# Designing a minibinder against a bacterial fatty acid metabolism regulator protein

Target sequence: MENGIIFSVTKAITRAERKKAELRREIIDASFECFAQRGYHATGIADIATTLGIGHGTFYRYFENKRDIIDHVIDDLIAKIIDALATDNAPDAANTLDEYRAQVARIADVLPRIFFDDPRIPRVLLFETTGVDADLTGRMLDLLDQAAALTAGYLSHGVECGYLRADLDIANTAQAVNGMMLASGIQGLRAESSVDCTALNQAITRMMFDGIRAENT

Starting binder: MSFLELLENLLDSYFAFQQARANASSPESRERLIRAFENFMDSFKALFDYLEDNDDFGDFFRRR

Here is the predicted structure of the unmutated complex.
């Protein structure tokens, strides 16, 4: 008897919280679309509100201004990238050099696909954020540092397991690995047919791993 | 601009950015870092726009 009353009250609160979260999600998604299509500076609150069929007052219950929204759009895009990489790509998932090679190959395949399958993602995340203000530029620099820290986590794990050299300069090697992965991704973007991109990527990968692997030939 | 010129600009700006990041220890060097990062993003955008305009994204990944 008492459980029925408590259940009814809990249900009503949960339903109201779900509806609020859904509209908040819709505002973030509509903002992403507007920023991707028109650019950050050309998008007004009115454009976003009109897209959703809501009033300005309703909008301001969730976000203070356009600058507030783009921080949450960026958070959402980063979470999407992390989710796409999460399965089988945890820093401690590889326990042998061959498993680590496979892990790197999967990440090198997935990351470019996220950006090039949905061009709106790099347009908003990288290109529309530049020149907004110094705080946002600082946040983008911090994201690059976080990517290097993630790579450092993979390297540290490999040293712990013994398949990577114990004398690695983890921080500087992480930067070099990220640079090689960028170069490999760029080489893979060639539209013209004069270079075997698979063989080139394998050569780059071999040079990288021969430099970091533990001595046991 | 050609694909090769865009790629060269991207790589040059990337290395300039990394050099600026390694040397950022003062307000003046941080200002240079911010400019180098902005130049890198501009070069990246130029290459990205070239690939998008030529519809290379979808065809490229299908060929891989």
């Amino acid at each position: 008897m008492e459980n029925g009353i408590i259940f009814s009250v809990t249900k009503a609160i949960t339903r109201a919280e779900r509806k609020k979260a859904e509209l908040r999600r819709e505002i973030i998604d509509a903002s992403f679309e507007c920023f991707a299509q028109r650019g950050y500076h050309a998008t007004g609150i009115a454009d976003i509100a009109t897209t959703l069929g809501i009033g300005h007052g309703t909008f301001y219950r969730y976000f203070e201004n356009k600058r507030d929204i783009i921080d949450h759009v960026i958070d959402d895009l980063i979470a999407k990238i992390i989710d796409a990489l999460a399965t089988d790509n945890a820093p401690d998932a590889a326990n042998t050099l061959d498993e680590y090679r496979a892990q790197v190959a999967r990440i090198a395949d997935v990351l470019p696909r996220i950006f090039f399958d949905d061009p709106r993602i790099p347009r908003v995340l990288l290109f529309e954020t530049t020149g907004v203000d110094a705080d946002l530029t600082g946040r983008m620099l911090d994201l690059l540092d976080q990517a290097a820290a993630l790579t450092a986590g993979y390297l540290s794990h490999g040293v712990e397991c013994g398949y990577l050299r114990a004398d690695l300069d983890i921080a500087n090697t992480a930067q070099a690995v990220n640079g090689m992965m960028l170069a490999s991704g760029i080489q893979g973007l060639r539209a013209e047919s004069s270079v075997d991109c698979t063989a080139l990527n394998q050569a780059i990968t071999r040079m990288m791993f021969d430099g970091i692997r533990a001595e046991n030939t | 601009m050609s694909f090769l010129e865009l790629l060269e600009n991207l790589l040059d700006s990337y290395f300039a950015f990394q050099q600026a990041r390694a040397n950022a220890s003062s307000p003046e060097s941080r200002e240079r870092l911010i400019r180098a990062f902005e130049n890198f993003m501009d070069s990246f955008k130029a290459l990205f726009d070239y690939l998008e305009d030529n519809d290379d994204f979808g065809d490229f990944f299908r060929r891989r």

All structures and binding effects here are model predictions, and experiments might show something different.

## Phe3→Leu/Gln18→Leu/Phe61→Val

In the binder's first helix, Phe3 lay against target Arg190 and Gln18 grazed Gln175, while Phe61 in the third helix touched Pro112 and Phe116. (Throughout, residues numbered above 100 are the target's.) The changes were predicted to be harmless, and the starting design was retained. Leu3 kept Arg190 and Leu18 settled against Gln175, but Val61 had no lasting partner, suggesting that the ring at 61 contributed little.

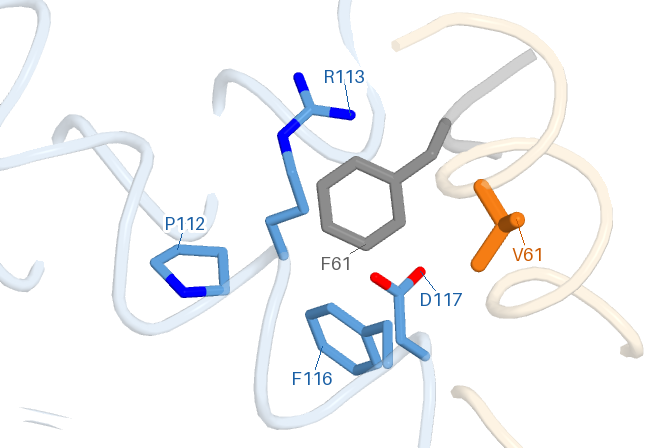
Phe61→Val near target Pro112 and Phe116, with the old side chain gray, the new one orange and target residues blue. Only one of the repeated predictions is pictured each time, with dashes for its possible hydrogen bonds; the discussion ignores those that don't recur across predictions.

## Phe37→Tyr/Phe57→Leu

Phe37, in the second helix, sat against Thr137, Met140, Leu141 and Leu144, and loop residue Phe57 covered Phe116 and Pro119. Predicted affinity was much higher, making this the best design so far. Tyr37 kept the same neighbors, Leu57 brushed Leu189 and Ala191, and binder Asp56 gained a salt bridge to Arg190. Tyrosine may suit a greasy patch with a polar edge, but a rearranged loop could equally explain the gain.

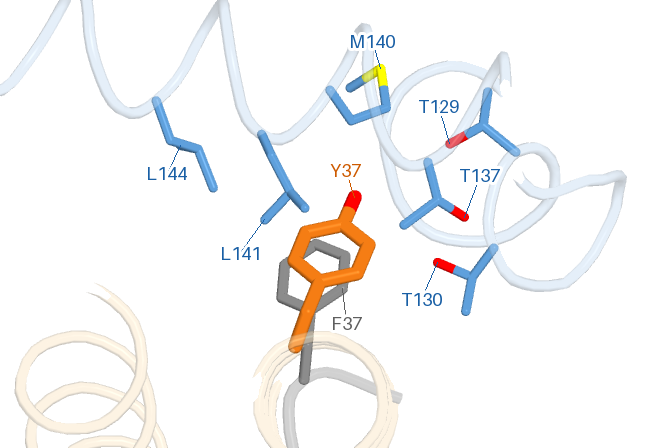
Phe37→Tyr beside target Thr137, Met140, Leu141 and Leu144.

## Phe15→Ala/Phe48→His/Asp56→Gly

Phe15 only skimmed Gln175 and Gly179, whereas Phe48 nestled among Phe116, Pro119, Pro122, Arg123 and Phe127. Asp56 paired with Arg190 and made a backbone hydrogen bond to Ala191. The variant scored far below the best design so far, and the binder could not be placed reliably. I suspect the polar histidine in a largely hydrophobic site, though the other changes may have contributed.

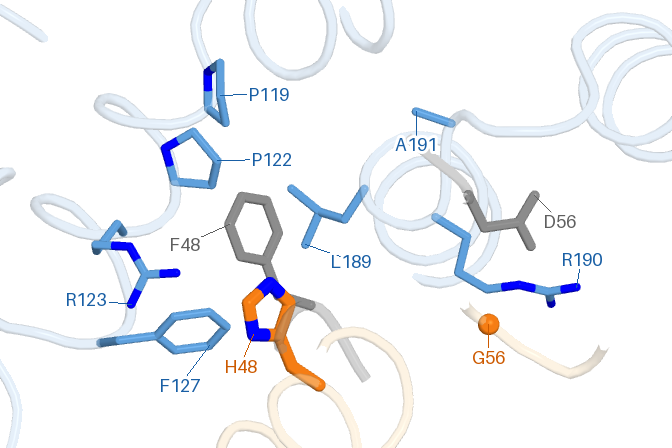
Phe48→His and Asp56→Gly, with target Pro119, Arg123, Phe127 and Arg190.

## Arg30→Val/Phe61→Ile

Arg30 lightly touched Gly138 and Leu141, and Phe61 now lay along the stretch from Phe116 to Pro119. The predicted effect was neutral, so neither change was kept. Val30 lost contact and Ile61 retained only Asp117, which marked both positions as probably peripheral.

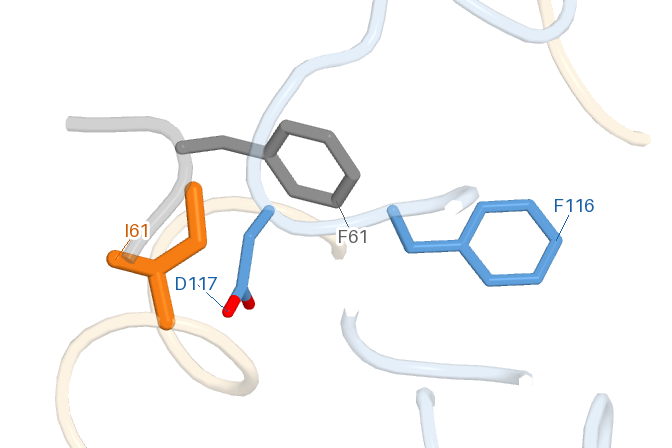
Phe61→Ile near target Phe116 and Asp117, with the old binder laid onto the new pose.

## Tyr14→His/Phe17→Val

These first-helix aromatics covered adjoining surfaces: Tyr14 met Asn178, Gly179 and Leu182, and Phe17 met Leu141 and Leu144. Replacing them was expected to hurt, and the variant was dropped. His14 held only Leu182, and Val17 scarcely reached Leu141. Smaller side chains probably left these surfaces poorly covered.

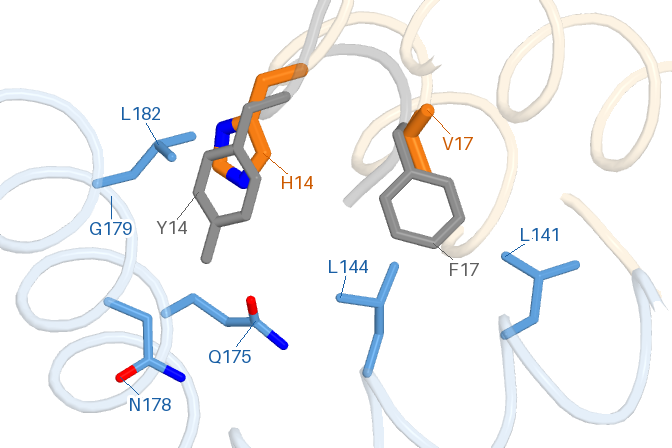
Tyr14→His and Phe17→Val, with target Leu141, Leu144, Gly179 and Leu182.

## Phe44→Glu/Glu52→Gln

On the second helix, Phe44 contacted Phe116, Leu126, Phe127 and Leu182, and Glu52 formed a salt bridge with Arg123. The pair was predicted to be very harmful, leaving no trustworthy model of the complex. Burying a carboxylate among hydrophobic residues would be costly, and neutralizing Glu52 may have added to the damage.

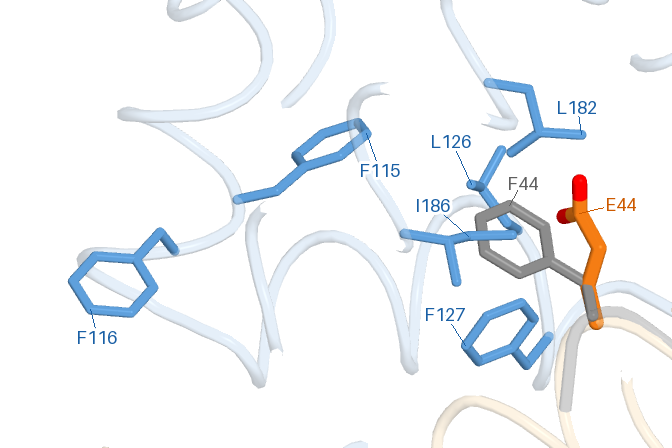
Phe44→Glu among target Phe116, Leu126, Phe127 and Leu182.

## Leu7→Phe/Gln18→Val

Leu7 made only glancing contact with Gln187, and Gln18 rested against Gln175. This variant scored above its parent and became the best design so far. Phe7 spread across Ala183, Ile186 and Gln187, and Val18 stayed on Gln175. Binder Tyr14 gained a hydrogen bond to Gln175, although Asp56 lost its salt bridge. The larger ring plausibly filled spare room, but its contribution was not isolated.

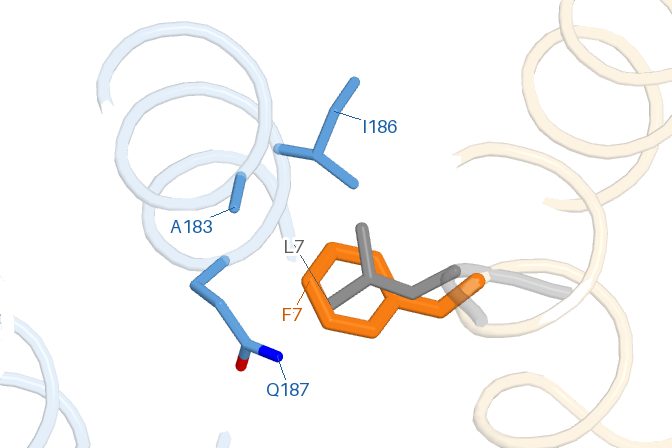
Leu7→Phe against target Ala183, Ile186 and Gln187.

## Phe17→Leu/Arg63→Lys

Phe17 lay on Leu141 and Leu144, and Arg63, near the binder's end, hydrogen-bonded to the Ala191 backbone. Predicted affinity was lower, and the changes were discarded. Leu17 only grazed the leucines, Lys63 had no stable contact, and the Tyr14 hydrogen bond vanished, though Asp56 regained Arg190. As with valine, an aliphatic residue at 17 seemed a poor substitute for a ring.

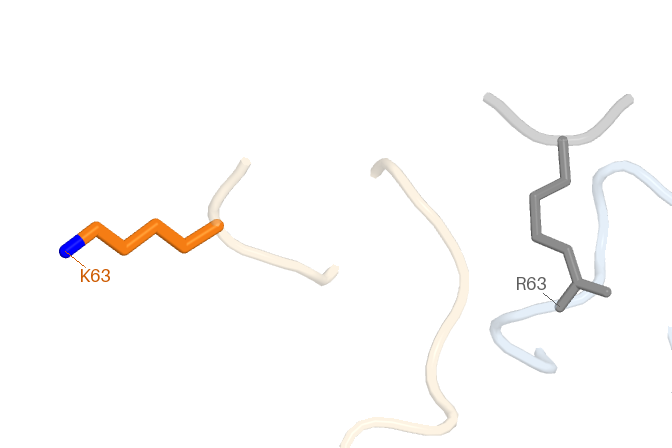
Arg63→Lys, with the old binder laid onto the new pose and no target residue close enough to draw.

## Asp55→Asn/Phe60→Met

Loop residue Asp55 brushed Ala191, and Phe60 in the third helix touched Gly188. The variant scored level with the best design so far and was not adopted. Asn55 was free of the target and Met60 met Asp117 instead, so neither original contact looked essential.

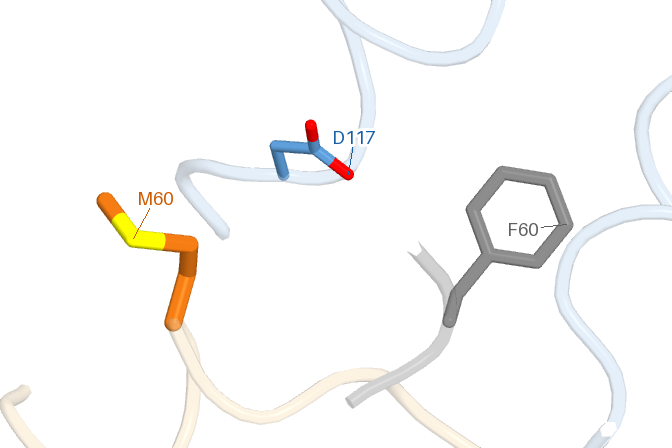
Phe60→Met near target Asp117, with the old binder laid onto the new pose.

## Phe48→Met/Phe60→Leu

Phe48 still occupied the site between Phe116 and Phe127, with Phe60 against Gly188. The predicted effect was strongly negative. Met48 kept only Phe127 and picked up Leu189, Leu60 disengaged, and binder Asp49 lost its salt bridge to Arg123. Since position 60 had tolerated methionine, losing the broad ring at 48 was the likelier cause.

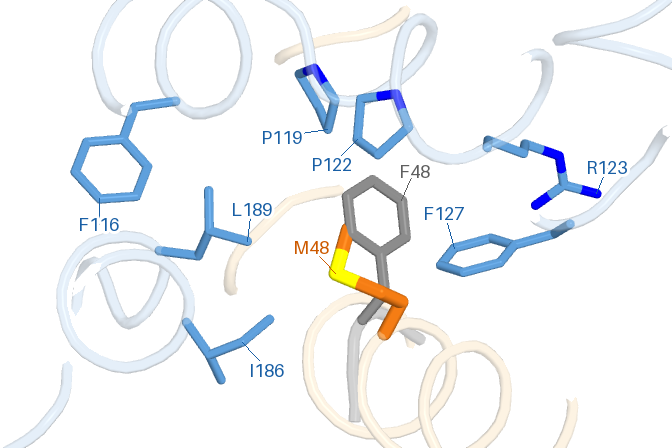
Phe48→Met, with target Phe116, Pro119, Pro122, Phe127 and Leu189.

## Arg21→Tyr/Tyr37→Phe/Asp55→Gln

Arg21 in the first helix formed a salt bridge with Asp145, Tyr37 covered the patch around Met140, and Asp55 skimmed Ala191. Together the changes were expected to hurt badly, and they were rejected. Tyr21 hydrogen-bonded to Asp145, Phe37 exchanged Met140 for Thr130, and Gln55 lost contact. The whole binder shifted, loosening the first helix from Leu182, Ala183 and Ile186. Either the charge pair or the Tyr37 hydroxyl may have been holding it in register.

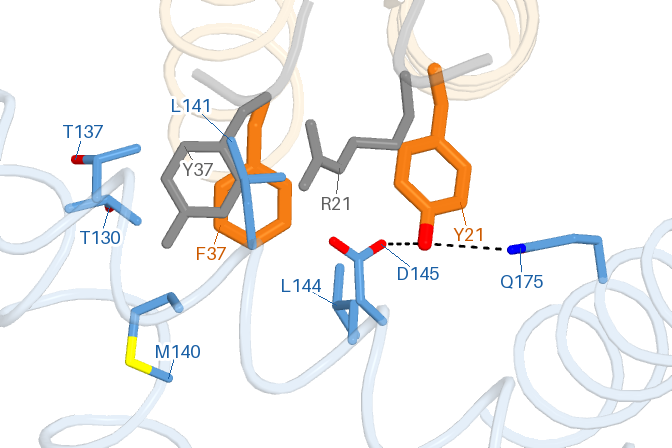
Tyr37→Phe and Arg21→Tyr, with target Thr130, Met140, Asp145 and Gln175.

## Phe17→Tyr/Lys45→Glu/Phe61→Ala

Phe17 covered Leu141 and Leu144, Lys45 lay on Phe127 close to the like charge of Arg123, and Phe61 touched Pro112 and Arg113. The combination was predicted to be helpful and became the best design so far. Tyr17 preserved the leucine contacts, Ala61 made none, and Glu45 kept Phe127 while forming a salt bridge to Arg123. Turning repulsion into attraction is the most natural explanation, though it was never tested alone.

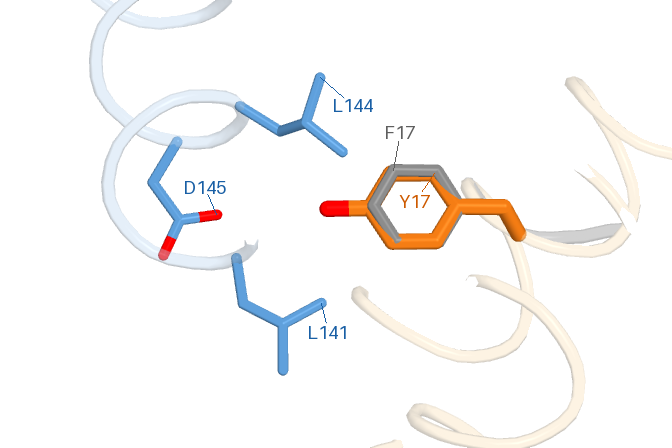
Phe17→Tyr beside target Leu141, Leu144 and Asp145.

## Phe40→Trp/Asp56→Asn

Phe40 in the second helix contacted Leu182, and Asp56 now only grazed Arg190. Predicted affinity was essentially unchanged, and the variant was set aside. Trp40 reached Leu144 instead, Asn56 brushed Leu189, and binder Tyr37 lost Met140. The bigger ring apparently traded contacts without adding much.

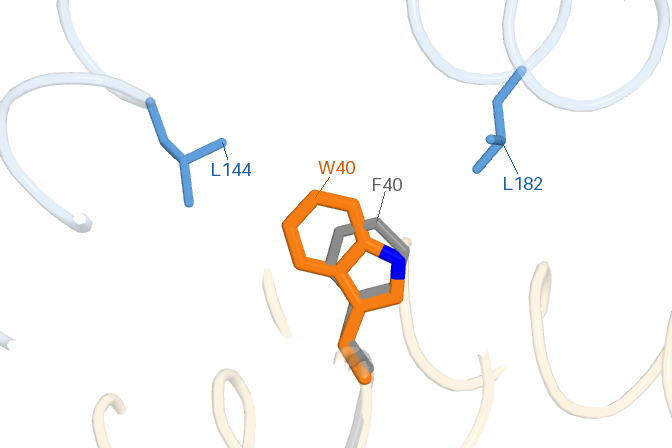
Phe40→Trp near target Leu144 and Leu182.

## Phe3→Gln/Ile34→Leu/Gly58→Val

Phe3 lay across Ile186 and Arg190, Ile34 rested on Thr137, and Gly58 had no regular partner. The variant scored below the best design so far. Gln3 hydrogen-bonded to Arg190 but gave up Ile186, and Leu34 only skimmed Thr137 and Leu141. Val58 engaged Leu189 and Ala191, while binder Leu57 left Pro119. The new contacts perhaps failed to repay the lost hydrophobic packing.

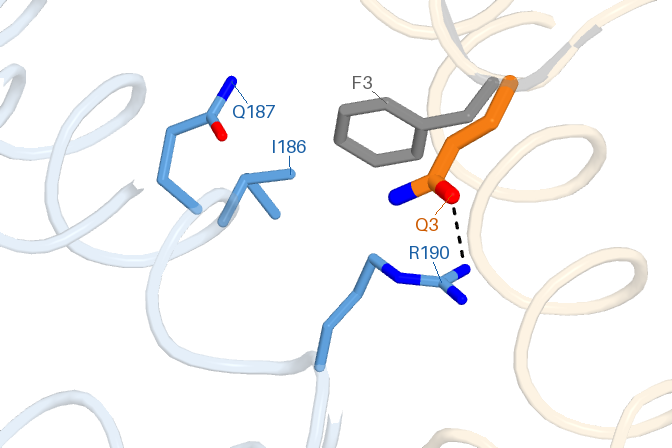
Phe3→Gln, with target Ile186, Gln187 and Arg190.

## Phe7→Tyr/Arg21→Tyr/Met41→Tyr

Phe7 covered Ala183, Ile186 and Gln187, Arg21 paired with Asp145, and Met41 fitted against Leu126 and Thr130. The tyrosines were predicted to be very harmful, and no dependable binding mode emerged. Crowding at 41, a buried hydroxyl at 7 or the lost salt bridge could each be responsible; Arg21→Tyr had also accompanied an earlier large drop.

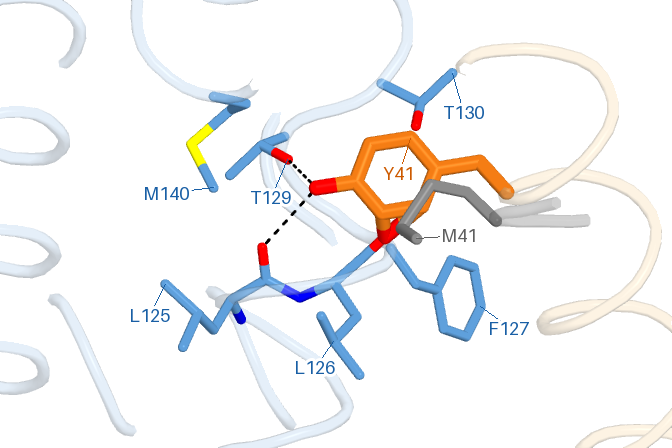
Met41→Tyr near target Leu126, Thr130 and Met140.

## Asp55→Gly/Phe60→Tyr

Asp55 was clear of the target, and Phe60 touched Asp117. The predicted effect was negligible, so the best design so far stood. Gly55 remained free, while Tyr60 reached Pro112, Arg113, Gly188 and Leu189 and made a backbone hydrogen bond with Asp117. The contacts do not explain why this brought no gain.

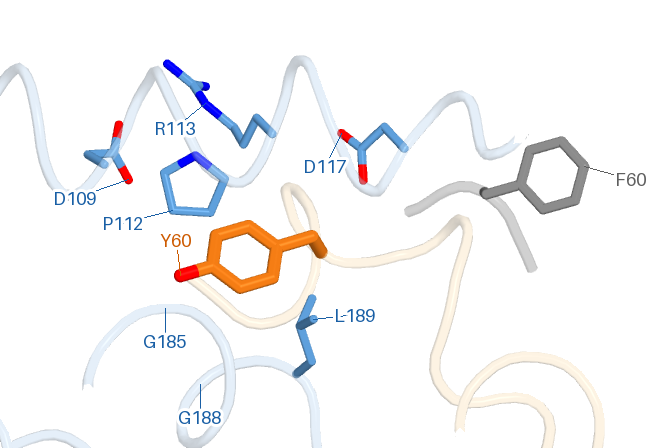
Phe60→Tyr among target Pro112, Arg113, Asp117 and Leu189, with the old binder laid onto the new pose.

## Ile34→Val/Asp59→Arg

Ile34 sat on Thr137, and Asp59 in the third helix had no persistent contact. These changes were predicted to be harmless but were not carried forward. Val34 kept Thr137 and Arg59 leaned on Ala191, probably too peripheral a contact to matter.

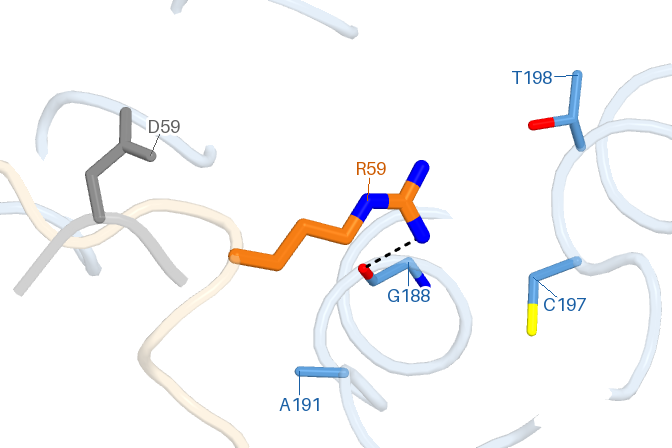
Asp59→Arg near target Gly188 and Ala191, with the old binder laid onto the new pose.

## The final design

The best design overall carried Leu7→Phe/Phe17→Tyr/Gln18→Val/Phe37→Tyr/Lys45→Glu/Phe57→Leu/Phe61→Ala. Its predicted affinity was much higher than the starting design's, and its interface was modelled with confidence.

Final binder: MSFLELFENLLDSYFAYVQARANASSPESRERLIRAYENFMDSFEALFDYLEDNDDLGDFARRR

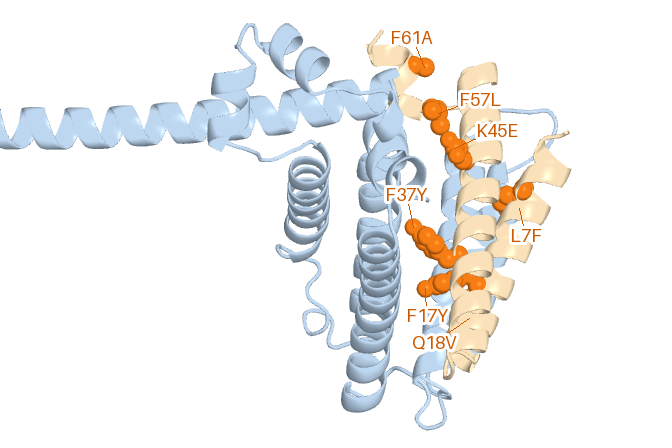
The final complex, with the target pale blue, the binder pale orange and side chains that differ from the start as orange spheres.

## What this target wants

The predictions favored aromatic coverage of the target's hydrophobic helices by the binder's first two helices, although changes always came in groups and individual roles remain inferences. Phe44 and Phe48 filled the region around Phe116 and Phe127, Tyr17 and Tyr37 covered Leu141 and Leu144, and Phe7 and a hydrophobic residue at 3 lay near Ile186. Tyr14 lay over Gly179 and Leu182 and hydrogen-bonded to Gln175.

Around this core, the models preferred complementary charges: acids at binder positions 45, 49 and 52 facing Arg123, and Arg21 facing Asp145. Positions 55 and 59 to 61 tolerated varied side chains with little predicted effect. The predictions argued against a charge at 44, smaller or non-aromatic residues at 14, 17 and 48, and tyrosine at 21, and they counseled caution with added bulk at 41.